The target was the acetolactate synthase small subunit.

Target sequence: MRHIMSILLQNEAGALTRVASLFSTRGYNIESLSVAPTEDARFSRLTLVTHGSDQVVDQISKQLLKLVDVVNMADMTGGDHIERELLLLKTRVADAAWEKVAELVKREGARVLDDNRATFTVELTSTCGRIDEFVEKMSNLATILTVVRSGPMAIGRGAQTVTAAVD

Starting minibinder sequence: GGDDDEEDAEADAAVDEAAAVLEEAARIAASGSSGSAINAQEVIFELVEILGPAIPRTSLFVHNSPKYLIVNLQSKNKSKSFFIKKPQ

Backbone model:
Amino acid sequence: MRHIMSILLQNEAGALTRVASLFSTRGYNIESLSVAPTEDARFSRLTLVTHGSDQVVDQISKQLLKLVDVVNMADMTGGDHIERELLLLKTRVADAAWEKVAELVKREGARVLDDNRATFTVELTSTCGRIDEFVEKMSNLATILTVVRSGPMAIGRGAQTVTAAVD
Amino acid sequence: GGDDDEEDAEADAAVDEAAAVLEEAARIAASGSSGSAINAQEVIFELVEILGPAIPRTSLFVHNSPKYLIVNLQSKNKSKSFFIKKPQ
Repeated sequence: MRHIMSILLQNEAGALTRVASLFSTRGYNIESLSVAPTEDARFSRLTLVTHGSDQVVDQISKQLLKLVDVVNMADMTGGDHIERELLLLKTRVADAAWEKVAELVKREGARVLDDNRATFTVELTSTCGRIDEFVEKMSNLATILTVVRSGPMAIGRGAQTVTAAVD
Repeated sequence: GGDDDEEDAEADAAVDEAAAVLEEAARIAASGSSGSAINAQEVIFELVEILGPAIPRTSLFVHNSPKYLIVNLQSKNKSKSFFIKKPQ
């Protein structure tokens, strides 16, 4: 099962490494990892995607919360949820591939941001899995020049509310 | 100040060091030789070791899928993007 974990970290040199070490020592894959500063200079946001049983991920969650560097965390997949991610994709498209590229862009609802003779840049907001498929299909049709992904964000469906951050 | 410039330079250097790791991983993936799979988990942990000390002056995104590895690295003066297609 896929778990999306949102972790607010103190800005300490070893904080990210200690989190990653828990995954390494337990033999868990990191599918995605995103770390970036927040508006508060004391903290960074770590978003981490892994696959594991609910029981094992619960154990890792308990271990993470014991780390002094971890201010707060939430397993965003602890219920029914909505997930979205933003992709920016810059490509070079040969003349022969244009019809297939245009069809893929239209079919997936991607938005063209820049279209010139040298490059073709699109945006797609979707689930992680749909973005993975889009990037793979584009890589078979065109030359990938730049891939920028935000990493996933998630929110509970219905009345579920999670307050994860200290800001 | 001057201290901010030094920390920015250290973060920029960390991005360059991380980029070198990713350039080697890309070379290995492209070679297709025996043992052809990159060890994406080892790459991820190595990136964390390099970039962790420079947080929050760096940002890191890694996505490891069955078909490719994507990494975005950013600091004040550096922005790098890697798309490493995995051999079949």

All structures here were modeled, and every statement about binding is a prediction drawn from those models rather than a measurement.

Step 1 made Q41W, L60Q, F61Y and F83A in the starting design, the initial template, and was predicted to weaken binding greatly. In the template, binder Gln41 hydrogen-bonded to the backbone of target Ile30. On the binder's strands, Leu60 lay against target Leu33, Phe61 against target Ser34 and Arg149 to Gly151, and Phe83 against target Val135, Ser139, Ile144 and Val147. The mutant could not be placed reliably on the target, so the loss could not be traced to any one mutation.

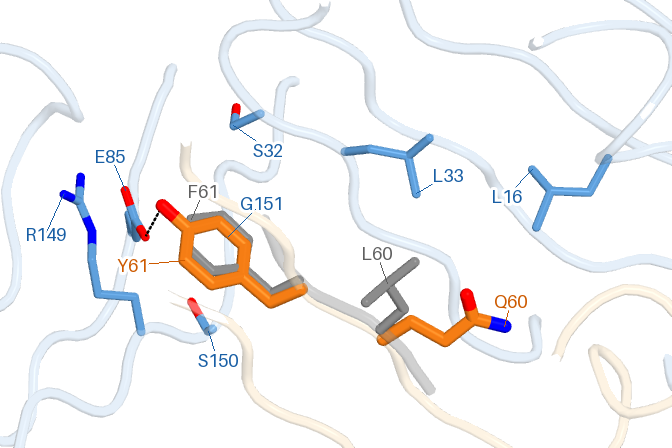
F61Y and L60Q near target Leu33 and Arg149, with old side chains in gray, new ones in orange and target residues in blue. Throughout, dashed lines are the polar contacts of just the one model drawn; the text goes by what most predictions agree on, which may be fewer bonds.

Step 2 paired I55W with H63F, and predicted binding fell sharply. In a binder loop, Ile55 had touched target Leu16 and Val35; tryptophan also reached target Leu9 to Asn11 and Ser44. On the binder's first strand, His63 had hydrogen-bonded to target Asp132 and Arg149, which phenylalanine cannot do. Leaving those charged partners unsatisfied may have been costly, though the bulky tryptophan could also have contributed.

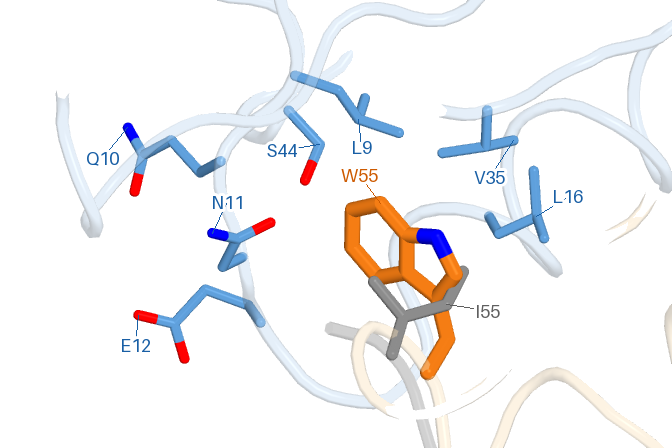
I55W beside target Asn11, Leu16, Val35 and Ser44.

In step 3, F83L and K85R, both on the binder's third strand, were predicted to weaken binding substantially. Of the largely hydrophobic patch under the phenylalanine, leucine reached only target Val147, and arginine did not keep the lysine's hydrogen bond to target Asn140. Binder Leu60 also lost its backbone pairing with target Val35. Both swaps were chemically conservative, but the shapes apparently mattered.

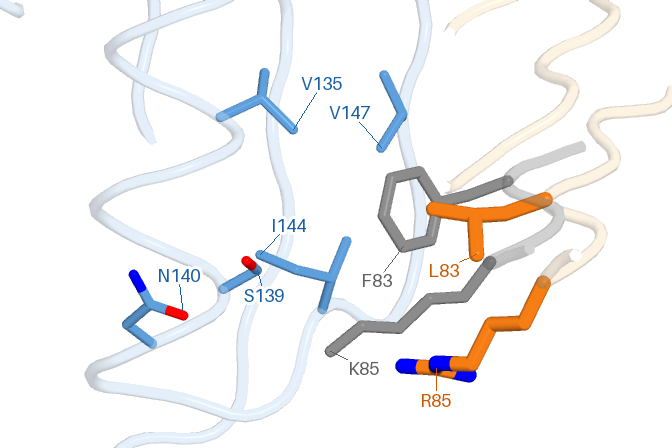
F83L and K85R with target Val135, Ser139, Asn140, Ile144 and Val147.

Step 4 combined Q41M, V62H, I70W and F83V, with a large predicted loss of binding. Binder Met41 rested against target Asn29 and Ile30 but gave up the glutamine's hydrogen bond. Binder His62 added a backbone hydrogen bond to target Ser32, and Trp70 spread from target Val147 to Val135 and Arg149. Binder Val83, like leucine before it, touched only target Val147, which suggested that the added bulk nearby did not replace the phenylalanine ring.

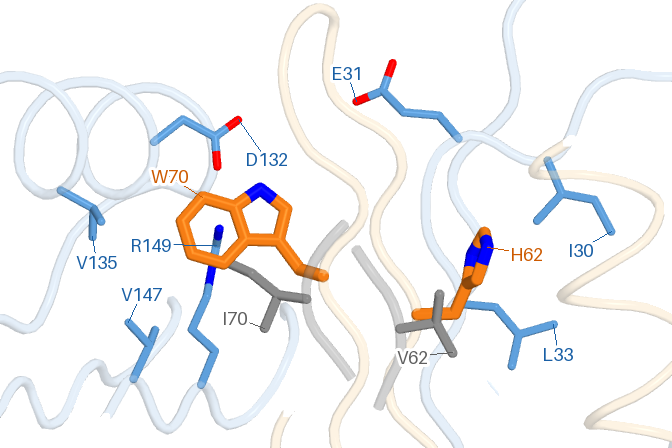
I70W and V62H among target Leu33, Val135, Val147 and Arg149.

Step 5 changed the binder's first strand with S59H, F61M, V62L and H63L and was predicted to weaken binding severely. Binder His59 gained contact with target Pro37 and Leu62 with target Ser32 and Leu33, while Met61 kept most of the phenylalanine's partners. Binder Leu63, however, only grazed target Glu31, Asp132 and Arg149 and made no hydrogen bonds to them. As in step 2, a nonpolar residue facing this charged cluster was a plausible liability.

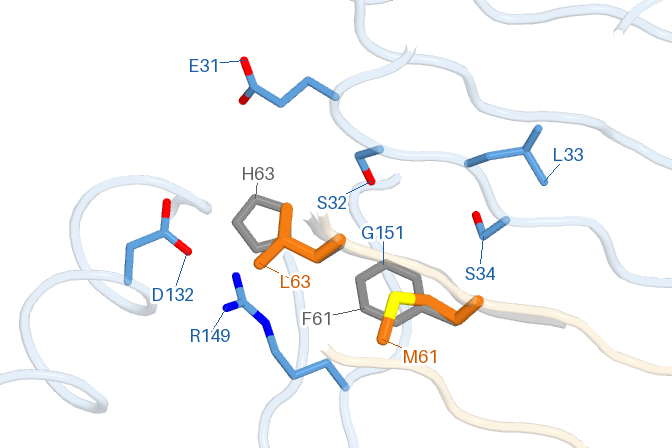
F61M and H63L with target Glu31, Ser34, Asp132 and Arg149.

Step 6 introduced L60K and N64R, and the model predicted much weaker binding. Binder Arg64 kept the backbone pairing with target Glu31 and added a hydrogen bond to the backbone of target Ile30. Binder Lys60 lay against target Leu16 and Leu33 but lost the backbone bond to target Val35. A charge among leucines, together with frayed strand pairing, may explain the result.

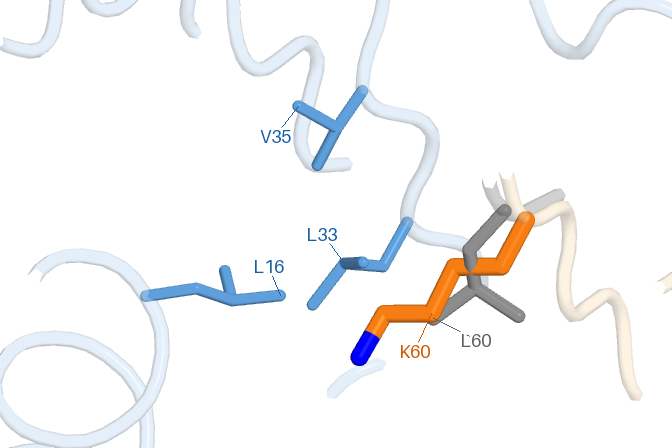
L60K next to target Leu16, Leu33 and Val35.

Step 7, F45R with H63R, was predicted to weaken binding. On the binder's second helix, Phe45 had covered target Ala20, Ser24 and Ile30, whereas arginine found no lasting partner. Binder Arg63 formed salt bridges with target Glu31 and Asp132 but also came close to target Arg2 and Arg149. Repulsion from those arginines may have offset the salt bridges, although the two mutations could not be judged separately.

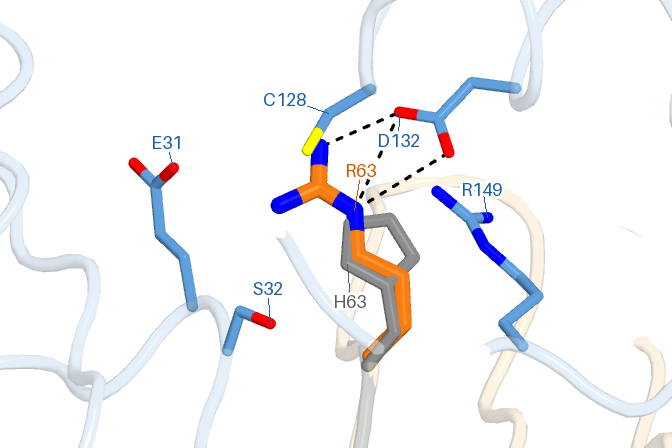
H63R among target Glu31, Asp132 and Arg149.

Step 8 put F45R together with N72S, and predicted binding dropped steeply. Binder Arg45 merely brushed target Ser24. On the binder's second strand, Asn72 had hydrogen-bonded to the backbone of target Val147 and Arg149 and leaned on Val148. Serine made neither bond, probably because it was too short to reach the edge of that target strand.

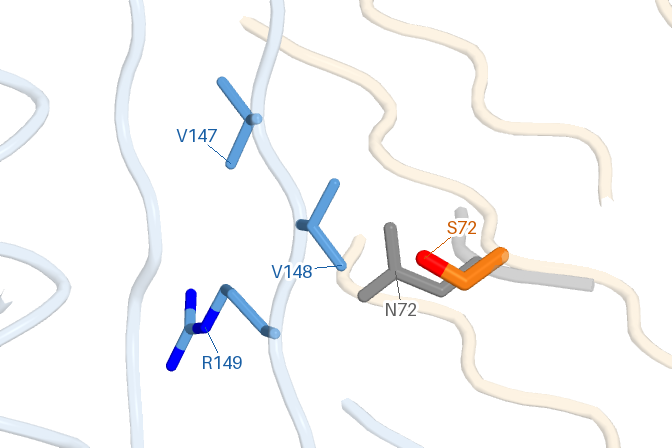
N72S alongside target Val147, Val148 and Arg149.

Step 9 made F45D, E49I, L60I and Y68F, which left predicted binding essentially unchanged, so the template was kept. Binder Asp45 traded the ring's packing for a hydrogen bond to target Ser24, and position 49 still only skimmed target Thr17. Binder Ile60 preserved the backbone bond to target Val35 and now leaned on that residue instead of Leu33. Binder Phe68 lost the tyrosine's hydrogen bonds to target Asp132 but stayed against target Val135 and Glu136. Unless gains masked losses, neither the ring at 45 nor the hydroxyl at 68 was essential.

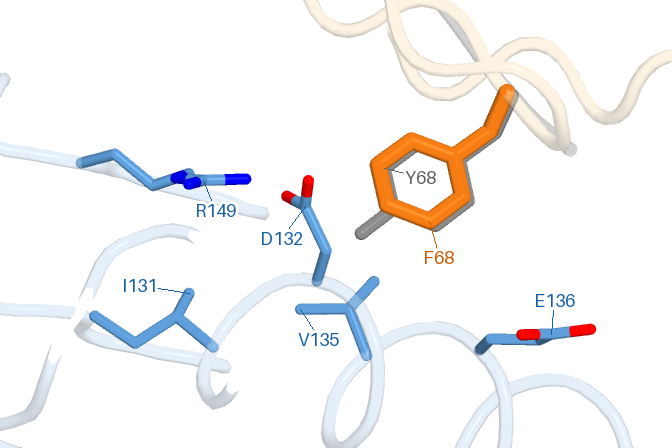
Y68F against target Asp132, Val135 and Glu136.

In step 10, V48N, E49R, L60I and S65T lowered predicted binding. Binder Val48 had sat on Leu16, Thr17 and Ala20 of a target helix. Asparagine stayed there and gained a backbone hydrogen bond to target Thr17, but its polar amide may have suited that mostly nonpolar surface poorly. Binder Arg49 reached target Thr17, Thr65 hardly met target Asp132, and Ile60 kept only its backbone pairing.

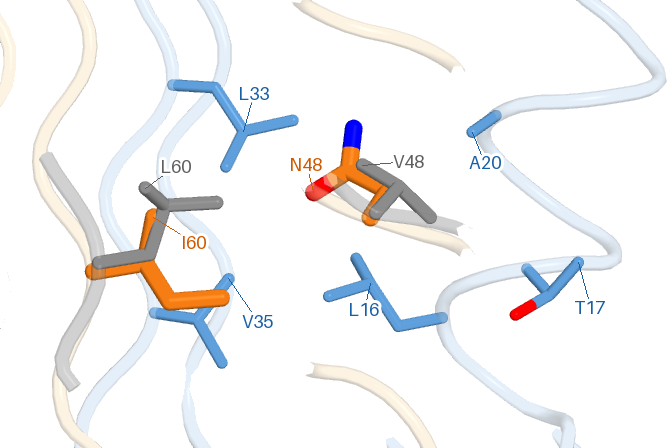
V48N and L60I near target Leu16, Thr17, Ala20, Leu33 and Val35.

Step 11 tested F45V and F61E and was predicted to weaken binding drastically. The model found no dependable arrangement for the complex, so there were no new contacts to compare. Since binder position 45 had accepted aspartate in step 9, suspicion fell more on replacing the ring that lay over target Arg149 to Gly151 with a charged glutamate.

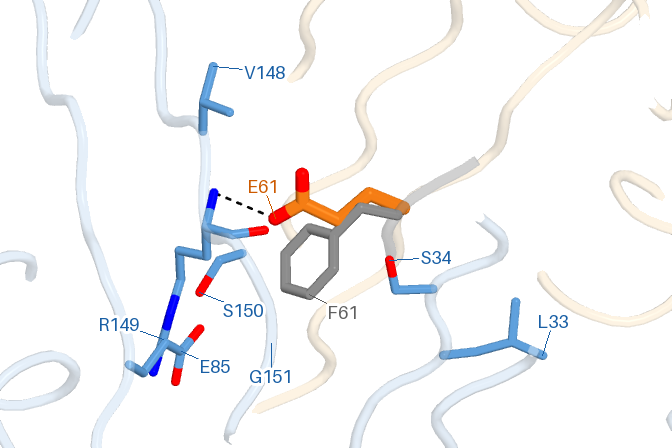
F61E with target Ser34, Glu85, Arg149 and Gly151.

Step 12 brought in I55Q, H63R, Y68D and K85S, and binding was predicted to be far weaker. Binder Gln55 made only glancing contact around target Leu16 and Val35, and Asp68 and Ser85 held no persistent contacts. Binder Arg63 again bridged to target Glu31 and Asp132 while sitting near Arg149. Unlike phenylalanine in step 9, aspartate at 68 removed the ring and put a negative charge toward target Asp132 and Glu136, a likely poor match.

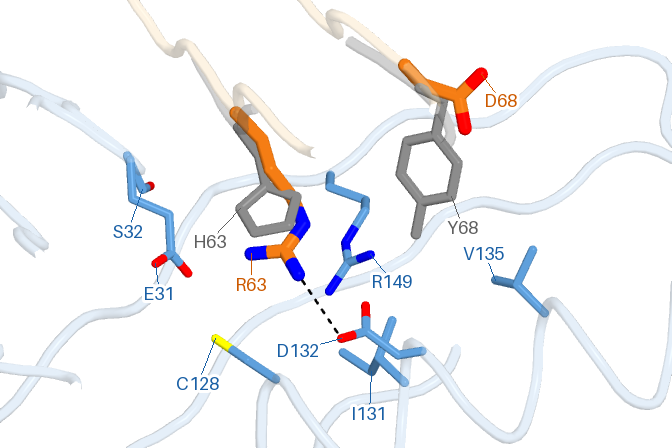
H63R and Y68D with target Glu31, Asp132, Val135 and Arg149.

Step 13 consisted of E49A, I55V, S59A and S65D and caused a large drop in predicted binding. The shorter binder Val55 retained target Val35 but no longer reached Leu16, and the other mutated positions had little contact before or after. Binder His63 also lost its packing against target Glu31 and Asp132, perhaps disturbed by the new negative charge at binder position 65. The contacts did not fully explain so large an effect.

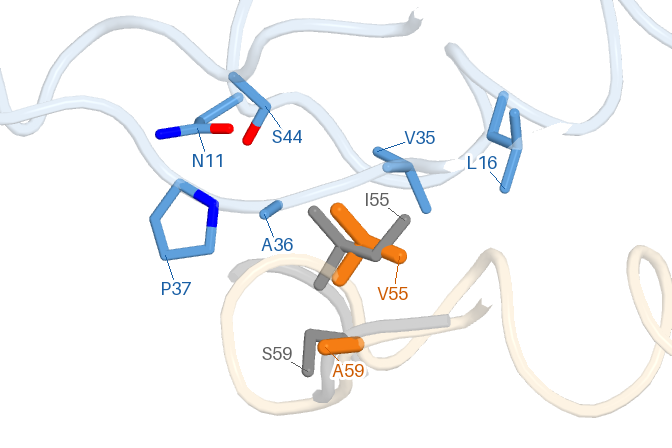
I55V and S59A near target Leu16, Val35, Ala36 and Pro37.

Step 14, F45N with F61W, was predicted to weaken binding greatly and yielded no trustworthy model of the complex. Every replacement of binder Phe61, including the aromatic tyrosine and tryptophan, had accompanied a large loss. This suggested a close fit for phenylalanine over target Arg149 to Gly151, although the position was never changed alone.

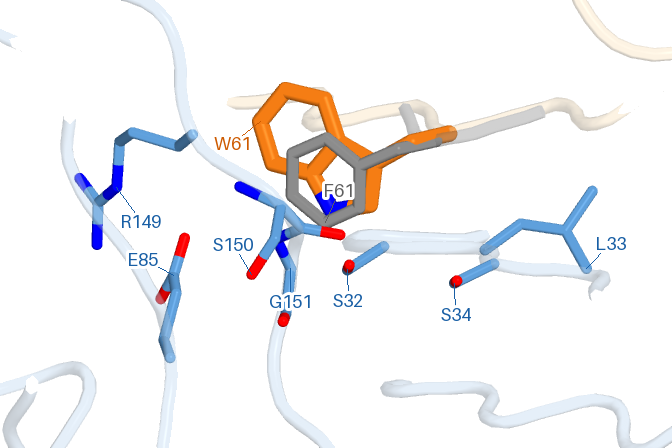
F61W beside target Ser34, Arg149, Ser150 and Gly151.

Step 15 combined F45R with P56S and was predicted to strengthen binding, so it became the template. Binder Arg45 again had no stable partner, and Ser56 touched target Asn11 as the proline had. The neighboring binder Ile55 shifted away from target Leu16 toward Asn11 and Ser44. Because F45R had also appeared in two weaker designs, the gain more plausibly came from removing the rigid proline and letting the loop resettle, though P56S was not tested alone.

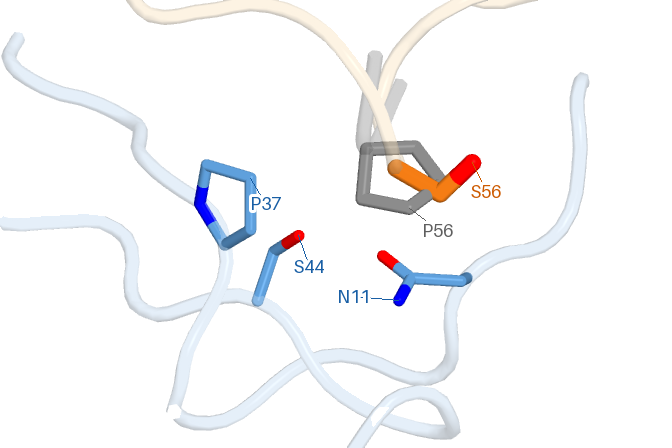
P56S near target Asn11, Pro37 and Ser44.

Step 16 applied R45M, I55L, S56A and T58V to the new template; predicted binding strengthened further, and the mutations were kept. Binder Met45 restored helix-to-helix packing, lying against target Ala20, Ser21 and Ser24. Binder Leu55 held target Asn11, Val35 and Ser44, regained Leu16 and added a backbone hydrogen bond to Ser44. Binder Ala56 stayed on target Asn11, and Val58 remained peripheral. Better nonpolar fit at 45 and 55 may have outweighed the loss of binder His63's hydrogen bond to target Arg149 and some of binder Phe83's contacts.

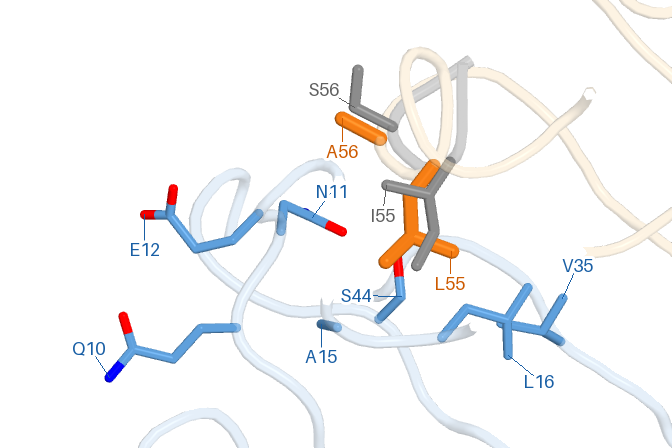
I55L and S56A with target Asn11, Leu16, Val35 and Ser44.

The step 16 design was the best overall, with a confidently modeled interface and stronger predicted binding than the start. It differed from the starting design by F45M, I55L, P56A and T58V.

Final sequence: GGDDDEEDAEADAAVDEAAAVLEEAARIAASGSSGSAINAQEVIMELVEILGPALARVSLFVHNSPKYLIVNLQSKNKSKSFFIKKPQ

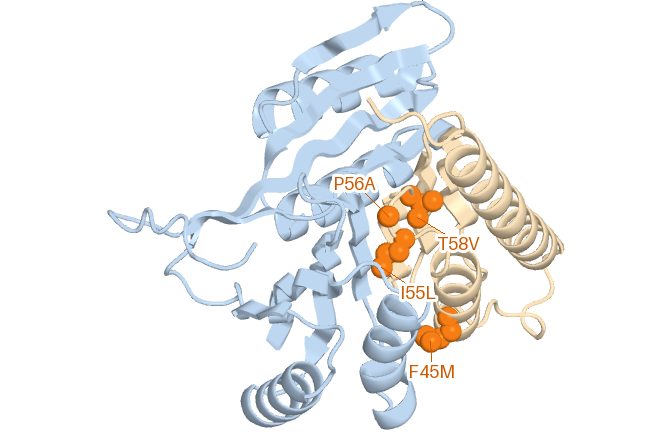
The final complex, with the target in pale blue, the binder in pale orange and side chains that differ from the start as orange spheres.

Mutations always came in groups, so the preferences of single positions remain inferences. The predictions favored a binder strand, residues 60 to 64, paired through its backbone with target Glu31, Leu33 and Val35. On that strand they favored leucine or isoleucine at 60, phenylalanine at 61 over target Arg149 and Gly151, and histidine at 63 facing the mixed charges around target Glu31. On the neighboring binder strands, they favored an aromatic ring at 68 against target Val135 and Glu136, asparagine at 72 to bond with the backbone of target Val147 and Arg149, and phenylalanine at 83 against target Ile144 and Val147.

On the target helix bearing Leu16 and Ala20, the best design used binder Val48 and Met45, though position 45 tolerated very different side chains. In the binder loop, the predictions favored leucine at 55, between target Leu16, Val35 and Ser44, and a small residue in place of proline at 56. They argued against polar residues at binder positions 48, 55 and 60, any tested replacement at 61, nonpolar residues or arginine at 63, aspartate at 68, and smaller side chains at 72 and 83.